# Swapping side chains on a minibinder against repressor protein CI

The target is repressor protein CI from Morganellaceae.

Target sequence: MNLETGARPAIDRICEAYGFTTKSQLANYLGISKGSLGNRMLRDNFPSDLVLRCALETGASIEWLSFGTGNVYSAIQTETVKLATFKLIDEKLARSNSLIFDKIILPENYNDLDAIRDGKNIYFVDKSNKNIDDGKWLVEFSGKHSFKDLLLLPSNRIRMDGGKYPIDCDINEINVLGKVISIYTVL

Starting binder sequence: HLSEEEKFLVFFLRGLFPKASEEELREFARATGNDDELVAEVFQLLSEAQEESEDDDGEEGVEITDEEFLRFMRLFREMFREREESQ

Predicted structure:
Amino acid sequence: MNLETGARPAIDRICEAYGFTTKSQLANYLGISKGSLGNRMLRDNFPSDLVLRCALETGASIEWLSFGTGNVYSAIQTETVKLATFKLIDEKLARSNSLIFDKIILPENYNDLDAIRDGKNIYFVDKSNKNIDDGKWLVEFSGKHSFKDLLLLPSNRIRMDGGKYPIDCDINEINVLGKVISIYTVL
Amino acid sequence: HLSEEEKFLVFFLRGLFPKASEEELREFARATGNDDELVAEVFQLLSEAQEESEDDDGEEGVEITDEEFLRFMRLFREMFREREESQ
């Protein structure tokens, strides 16, 4: 982190974040004269007010705007979370790009979430829950991944539903990967 | 003595309040971990002190409200949380 960086490099990155190709466009947008922006570029004072405004308005990373290091856009927006995301296709999980979700759409209680897209649904699966109980779970059974409704039965048995017909089995015959705690459906 | 987070925050605050002393900036940087009402009040006092300066260098800045500063401070703190988690 170079704490002696000056104004010109930061202003160049501010232009990039706003999508401006000229300093005149930036000056017009900010409502300051071109001469004033020019003076700021000639001085070696860090343009903290402009960086602050740009970060708030564009979402560009404070680190990148200030020093040119790190990602251009931060996944650490205070009201969002980045989740590992998978697609479930033909009963196989495939990793896809991580997605950013607004915290308001997430459940309040979770420890370790993945997002899994299956058709029109996005399943939020908490991988930290290891005690099987009644509910919808991501499971591996017979070498295939799927979402199943599990019902806990006496003597360490479970009823697994979600296929052609319900299957009763020993709890040790399936591999639970995590519990579904919410589902979002695109209609 | 200063943490990386505190050093960066002081650097950033110096750009907002060029007339403030280094000690004032360090004290404010430490105070930003407190309640938002105190932080906003100190931010406003420091902003008013900058406006009272007779130094006119012909430069224009953008005005930052108390609310905008507090939003920025949340982003700033989260940035350092993420860096700690990446180590």

Every structure and effect described here is a computed prediction, unconfirmed by experiment.

## Trial 1: F8L/E60D

In binder helix 1, Phe8 rests against target Met1, Leu3, Ile62, Ser66 and Phe67. Binder Glu60, in a loop, touches target Ile32 and hydrogen-bonds to Ser33, Ser36 and Arg40.

The predicted effect is negative, and the starting design remains the incumbent. Leu8 reaches only target Met1 and Phe67, while Asp60 loses the bond to the Ser33 backbone. Shorter reach at either position could be responsible.

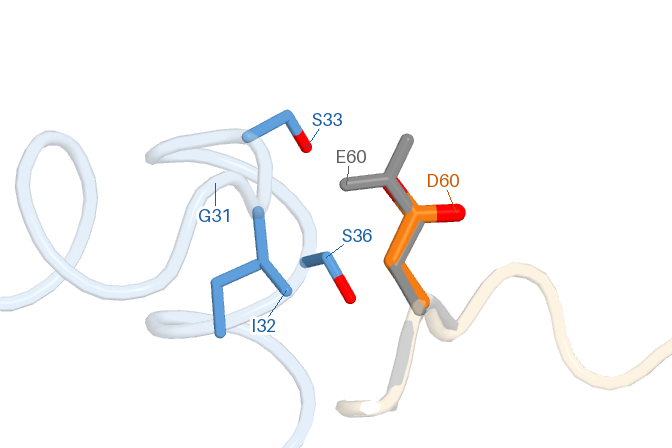
E60D beside target Ile32, Ser33 and Ser36, with the old side chain gray, the new one orange and target residues blue. Each close-up shows one of several predicted models, with close polar atoms joined by dashes; a bond that most other predictions lack is treated as absent in the text.

## Trial 2: V62L/M79E

Binder loop residue Val62 sits against target Leu30, Asp49 and Leu50. Met79, in helix 4, meets target Ile62, Glu63 and Ile76.

The predicted effect is about neutral, so neither swap is kept. Leu62 adds contact with target Arg53. Glu79 hydrogen-bonds to target Ser61 and the backbone of Ile62 and Glu63, but approaches the negative charge of Glu63. Gains and costs may cancel.

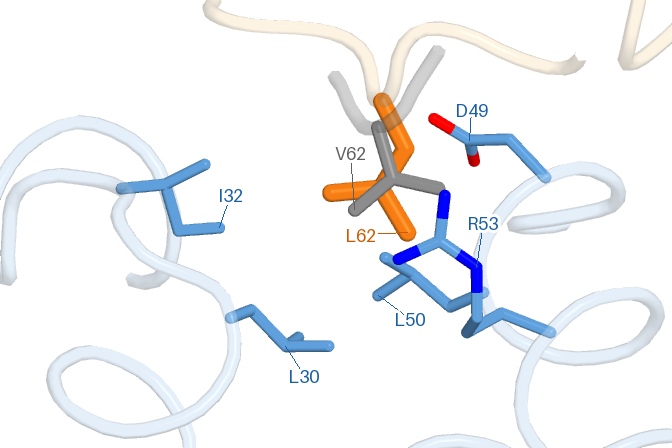
V62L among target Leu30, Asp49, Leu50 and Arg53.

## Trial 3: F11I/E59D/G61K

Phe11 of binder helix 1 contacts target Leu3, Phe46 and Phe67. In the binder's loop, Glu59 forms a salt bridge with target Arg43, and Gly61 grazes target Ile32, Arg40 and Asp49.

Together the swaps have a negative predicted effect. Asp59 preserves the bridge, but Ile11 retains only target Leu3, and Lys61 lies near target Arg40. Lost aromatic packing and repulsion between positive charges are both plausible causes.

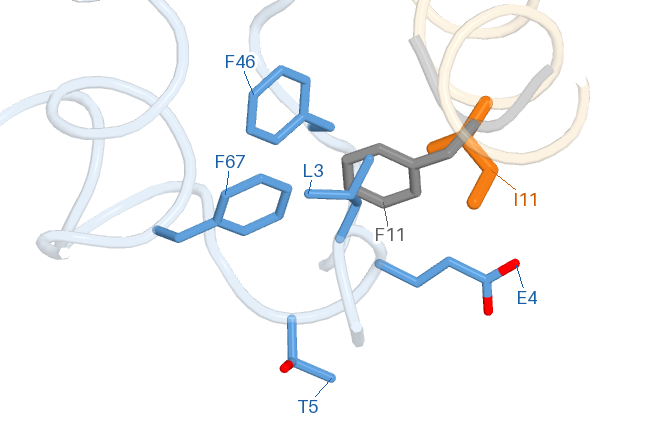
F11I with target Leu3, Phe46 and Phe67.

## Trial 4: M79E/F80M

Binder Met79 lies against target Ile62, Glu63 and Ile76, while its neighbor Phe80 only brushes target Met1.

The predicted effect is positive, and this design becomes the incumbent. Glu79 again hydrogen-bonds to target Ser61 and the backbone of Ile62 and Glu63, and Met80 has no lasting contact. Target Ile62 begins a helix, where exposed backbone NH groups can suit a carboxylate. Yet M79E was neutral alongside V62L, so it cannot take sole credit.

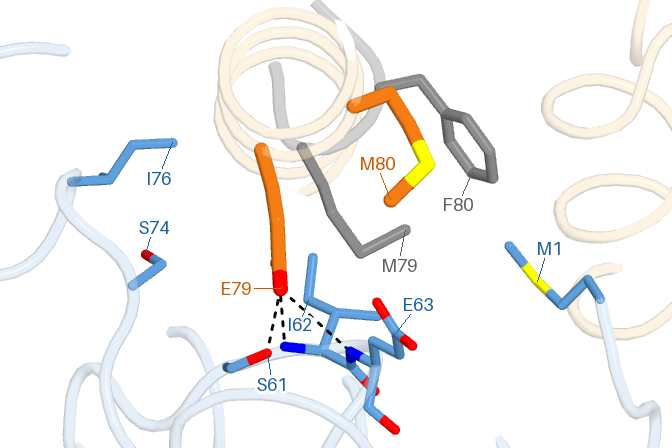
M79E/F80M with target Met1, Ser61, Ile62 and Glu63.

## Trial 5: D56T/E79R

Binder loop residue Asp56 has no regular partner on the target. Glu79 holds the hydrogen bonds around target Ser61.

Here the predicted effect is strongly negative. Thr56 remains unengaged, and Arg79 trades those hydrogen bonds for a salt bridge with target Glu63. Arginine's side chain cannot accept bonds from backbone NH groups, which suggests that an acceptor matters more here than matching the nearby charge.

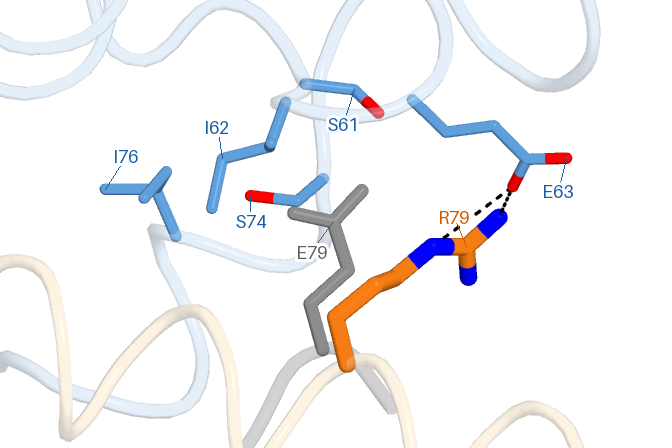
E79R near target Ser61, Ile62 and Glu63.

## Trial 6: F72V/E82W

On binder helix 4, Phe72 presses against target Leu52 and Ile62, and Glu82 touches target Ile76.

The incumbent stays, as the predicted effect is negative. Val72 contacts target Leu52, Leu56 and Ile62, and Trp82 meets target Ala75. Binder Phe8 also loses touch with target Glu63 and Ser66. Valine may fill this hydrophobic space less well, though the tryptophan could contribute.

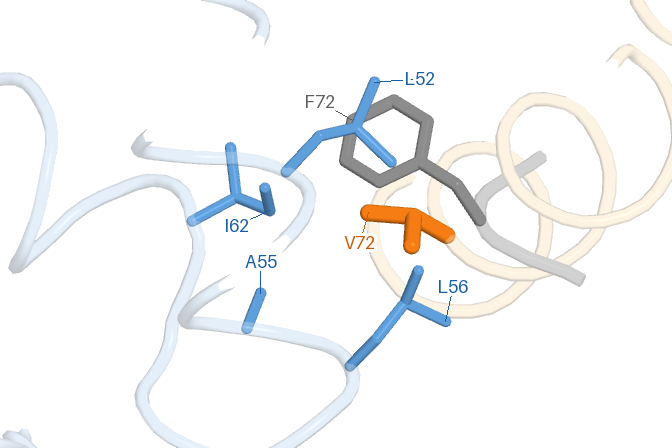
F72V facing target Leu52, Leu56 and Ile62.

## Trial 7: E4L/R71Q/F72L

Glu4 of binder helix 1 skims target Met1. On helix 4, Arg71 contacts target Leu56 and Ile105, and Phe72 covers target Leu52 and Ile62.

The predicted effect is negative and large. Leu4 settles against target Met1, Gln71 scarcely reaches target Leu56, and Leu72 has the same partners valine had. Lost packing from the long arginine or the aromatic ring may explain the drop.

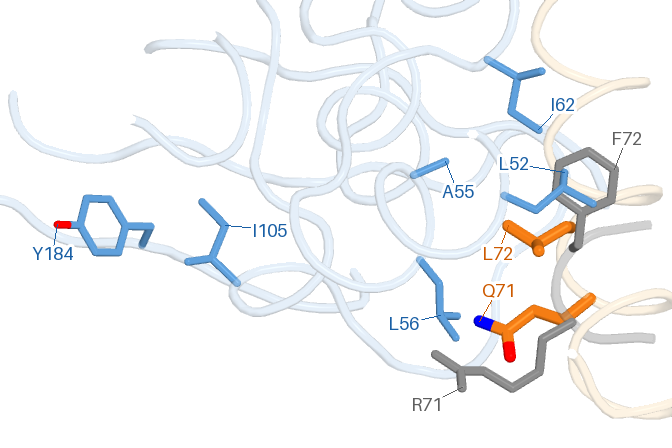
R71Q/F72L with target Leu52, Leu56, Ile62 and Ile105.

## Trial 8: F72A/R83F

Binder Phe72 spans target Leu52 and Ile62. Farther along helix 4, Arg83 makes a salt bridge with target Glu63.

A strongly negative predicted effect follows. Ala72 keeps only target Leu52, Phe83 finds no stable partner, and binder Phe8 loses target Ile62, Glu63 and Ser66. Removing hydrophobic bulk and a charge pair together probably loosens this region.

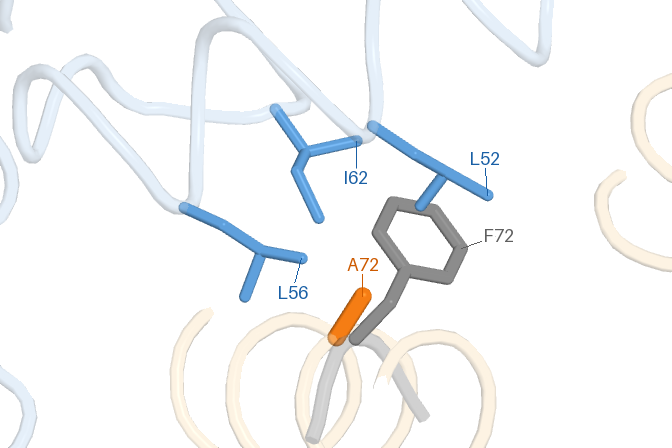
F72A with target Leu52, Leu56 and Ile62, the old binder superimposed on the new pose.

## Trial 9: F76W/E79Y

Phe76 of binder helix 4 leans on target Ile62, whose backbone shares in the hydrogen bonds to binder Glu79.

This pair's predicted effect is strongly negative. Trp76 hardly meets target Ile62, and Tyr79 hydrogen-bonds only to target Glu63. The larger rings may fit poorly, and tyrosine, like arginine, fails to reproduce the glutamate's bonding network.

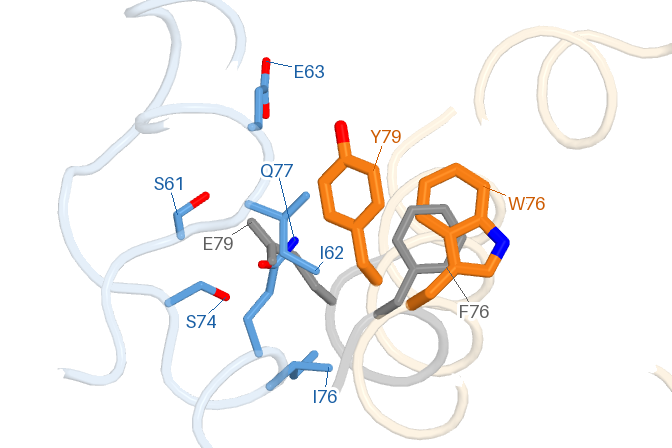
F76W/E79Y around target Ser61, Ile62 and Glu63.

## Trial 10: K7R/D55G/D66A

Lys7 of binder helix 1 lightly touches target Leu3. Binder Asp55 in the loop and Asp66 in helix 4 make no consistent target contact.

The predicted effect is positive, and all three swaps enter the incumbent. The new residues engage the target no more than the old ones, although binder Glu4 regains contact with target Met1. The contacts do not clearly explain the gain.

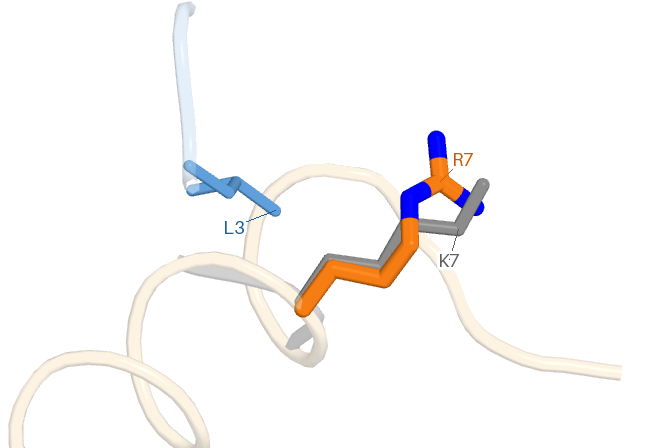
K7R beside target Leu3.

## Trial 11: F12P/D56G/R74Q

Phe12 of binder helix 1 nestles among target Phe46, Ser48, Val51 and Leu52, its backbone hydrogen-bonded to Ser48. Binder Asp56 and Arg74, the latter on helix 4, lack steady partners.

The predicted effect is strongly negative. The binder cannot be placed reliably, so its new contacts are unknown. Proline is the likeliest cause, since it removes the aromatic ring and tends to disrupt helices.

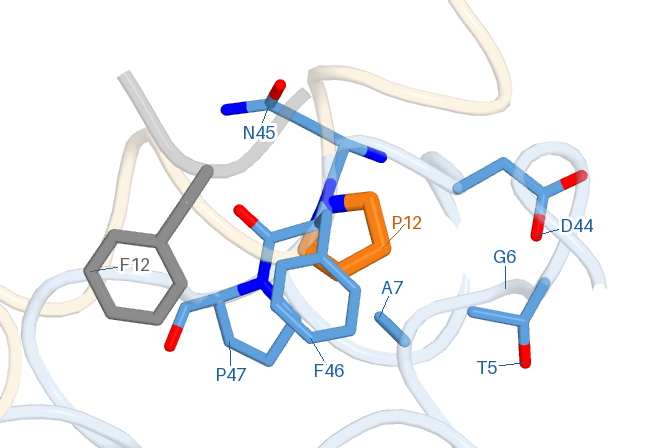
F12P near target Asp44, Asn45, Phe46 and Pro47, with the variant overlaid on the earlier design's pose.

## Trial 12: F12E/D56P

Binder Phe12 occupies the patch formed by target Phe46, Ser48, Val51 and Leu52, while binder Asp56 holds nothing consistently.

The swaps bring a large negative predicted effect, again leaving no trustworthy arrangement of the complex. Burying a charge among hydrophobic residues would probably be costly, though proline may also distort the loop.

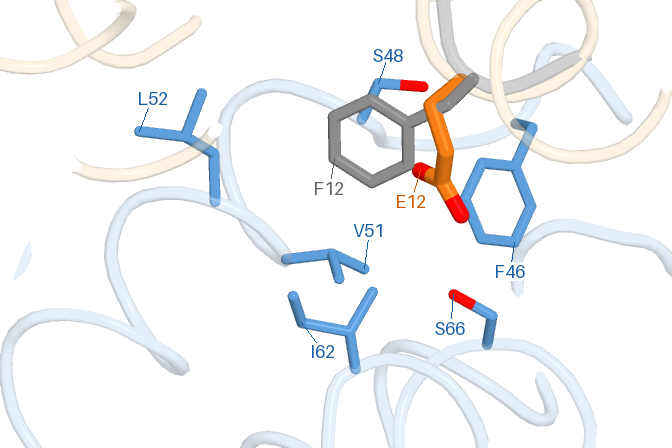
F12E among target Phe46, Ser48, Val51 and Leu52, with the variant overlaid on the earlier design's pose.

## Trial 13: F8M/P18S/E63W

Binder Phe8 now contacts target Met1, Ile62, Glu63, Ser66 and Phe67. In the binder's loops, Pro18 grazes target Asn45, and the binder's own Glu63 bonds through its backbone to target Arg53.

The predicted effect proves strongly negative. Trp63 keeps the backbone bond, but Ser18 is unengaged and Met8 retains only target Met1. Binder Glu60 also loses target Ile32 and Ser33. Flexible methionine may be a poor substitute for a broad, flat ring.

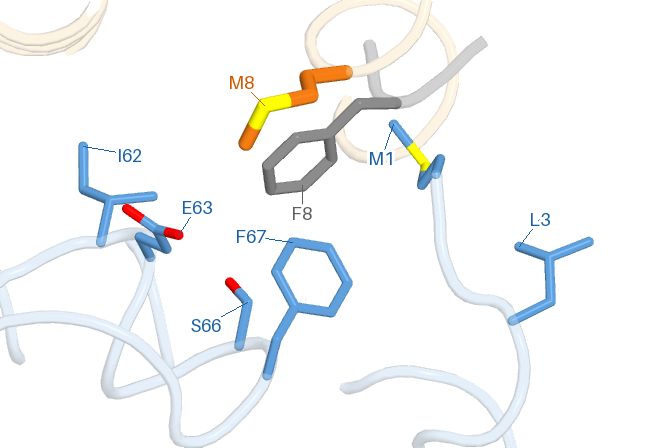
F8M with target Met1, Ile62, Ser66 and Phe67.

## Trial 14: F11Y/F12Y/E68W

Binder Phe11 touches target Leu3, Thr5, Phe46 and Phe67, and Phe12 fills the adjoining hydrophobic patch. Glu68 of helix 4 forms a salt bridge with target Arg53 and contacts Leu56.

The combined predicted effect is strongly negative. Tyr11 hydrogen-bonds to the target's Leu3 backbone. Tyr12 bonds to target Ser66 and the Ile62 backbone but leaves Leu52. Trp68 lies on target Leu52, Arg53 and Leu56 without the bridge. The new hydrogen bonds may not repay the cost of burying hydroxyls or accommodating extra bulk.

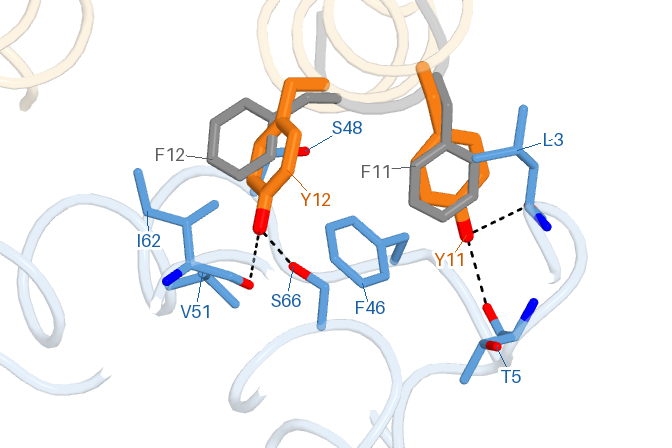
F11Y/F12Y with target Leu3, Phe46, Ser48, Ile62 and Ser66.

## Trial 15: F8R/F11M/E82A

Binder Phe8 and Phe11 share target Phe67 and reach Met1 and Leu3, respectively. Binder Glu82 touches target Ala75 and hydrogen-bonds to the Ile76 backbone.

For this set, the predicted effect is negative by a wide margin. Arg8 keeps only target Phe67, Met11 loses target Leu3 and Thr5, and Ala82 gives up the hydrogen bond. Thinner hydrophobic packing along helix 1 is a likely contributor.

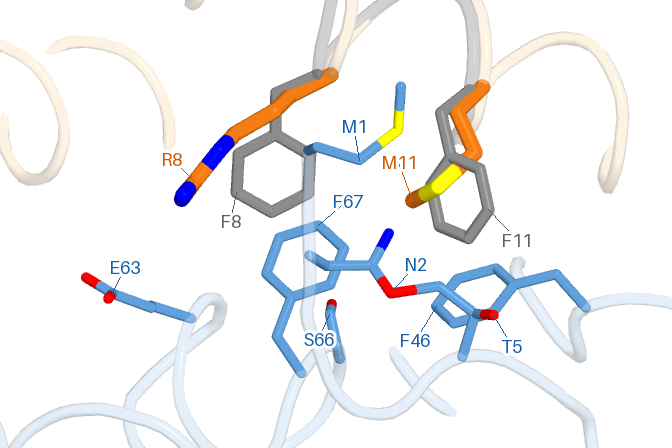
F8R/F11M near target Met1, Thr5, Phe46 and Phe67.

## Trial 16: R7L/L75Y

Binder Arg7 just reaches target Leu3. Leu75, on helix 4, makes glancing contact with target Ala55, Leu56, Ile62 and Ile76.

The predicted effect is negative. Leu7 stays peripheral, while Tyr75 settles against target Ala55, Ile62 and Ser74 and hydrogen-bonds to the backbone of Gly59 and Ala60. Binder Arg71 loses target Leu56, but otherwise the contacts offer little explanation.

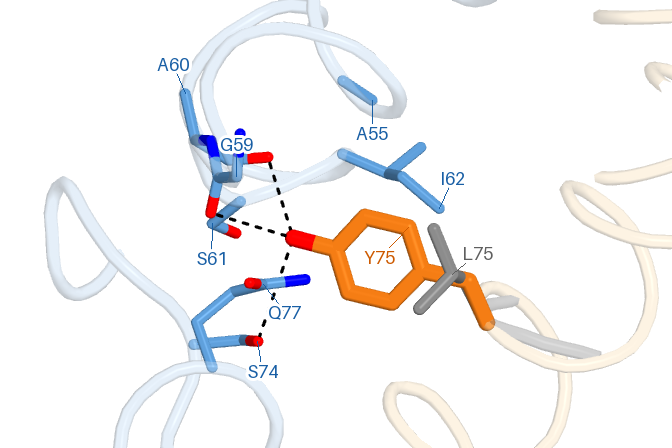
L75Y among target Ala55, Gly59, Ala60, Ile62 and Ser74.

## Trial 17: F8D/G58Q

Binder Phe8 lies across target Met1, Ile62, Glu63, Ser66 and Phe67. The backbone of binder loop residue Gly58 hydrogen-bonds to target Ser36.

The result is a strongly negative predicted effect. Asp8 touches only target Phe67, and Gln58 loses the hydrogen bond. A short, charged side chain probably suits this largely nonpolar surface poorly, and the loop may also miss glycine's flexibility.

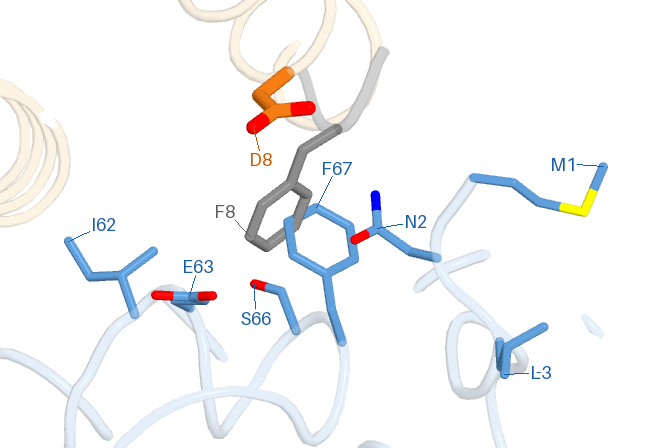
F8D facing target Met1, Ile62, Glu63, Ser66 and Phe67.

## Trial 18: V42R/E68M

Val42, in binder helix 3, has no persistent target contact. Binder Glu68 pairs with target Arg53 and rests on Leu56.

The predicted effect is positive, and both swaps join the incumbent. Met68 gives up the salt bridge and lies against target Leu52 and Leu56, while binder Asp57 gains a backbone bond to target Arg43. A slender nonpolar chain may suit these leucines better than glutamate or bulky tryptophan. Arg42 remains unengaged, but an indirect contribution is possible.

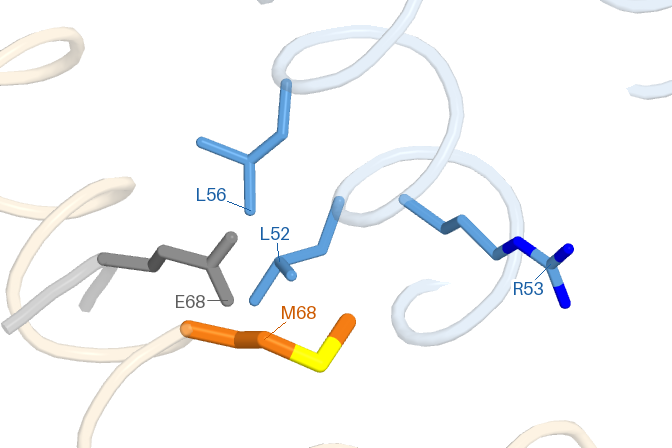
E68M beside target Leu52, Arg53 and Leu56.

## The final design and what the target wants

The best design comes from trial 18 and carries K7R/V42R/D55G/D66A/E68M/M79E/F80M. Relative to the start, the predicted effect is strongly positive, and the interface is modelled with confidence.

Final binder sequence: HLSEEERFLVFFLRGLFPKASEEELREFARATGNDDELVAERFQLLSEAQEESEGDDGEEGVEITAEMFLRFMRLFREEMREREESQ

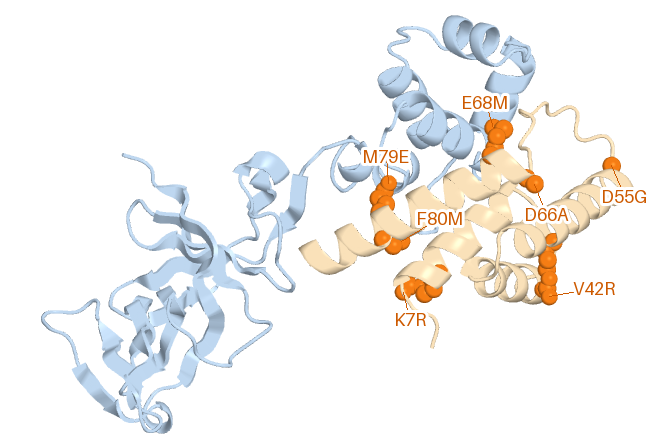
The final complex, with the target pale blue, the binder pale orange and side chains that differ from the start as orange spheres.

Because every trial combines swaps, preferences at single positions are inferences. The predictions favor phenylalanine at binder positions 8, 11 and 12, covering the hydrophobic surface around target Met1, Leu3, Phe46, Leu52, Ile62 and Phe67. They also favor Phe72 against target Leu52 and Ile62. Every design that replaces one of these rings fares worse.

Elsewhere on helix 4, the favored design has a flexible nonpolar residue at 68 beside target Leu52 and Leu56, and a hydrogen-bond acceptor at 79 facing target Ser61 and the adjacent backbone. It retains Arg71 on target Leu56, Phe76 on target Ile62, and Arg83 paired with target Glu63. In the binder's loop, it keeps acidic Glu59 beside target Arg43, Glu60 reaching target Ser33, and hydrophobic Val62 against target Leu30 and Leu50.

The predictions argue against smaller, charged or helix-breaking replacements for the core phenylalanines, against arginine or tyrosine at 79, and possibly against positive charge near target Arg40. They favor preserving the close aromatic fit over adding bulk or hydrogen bonds at its expense.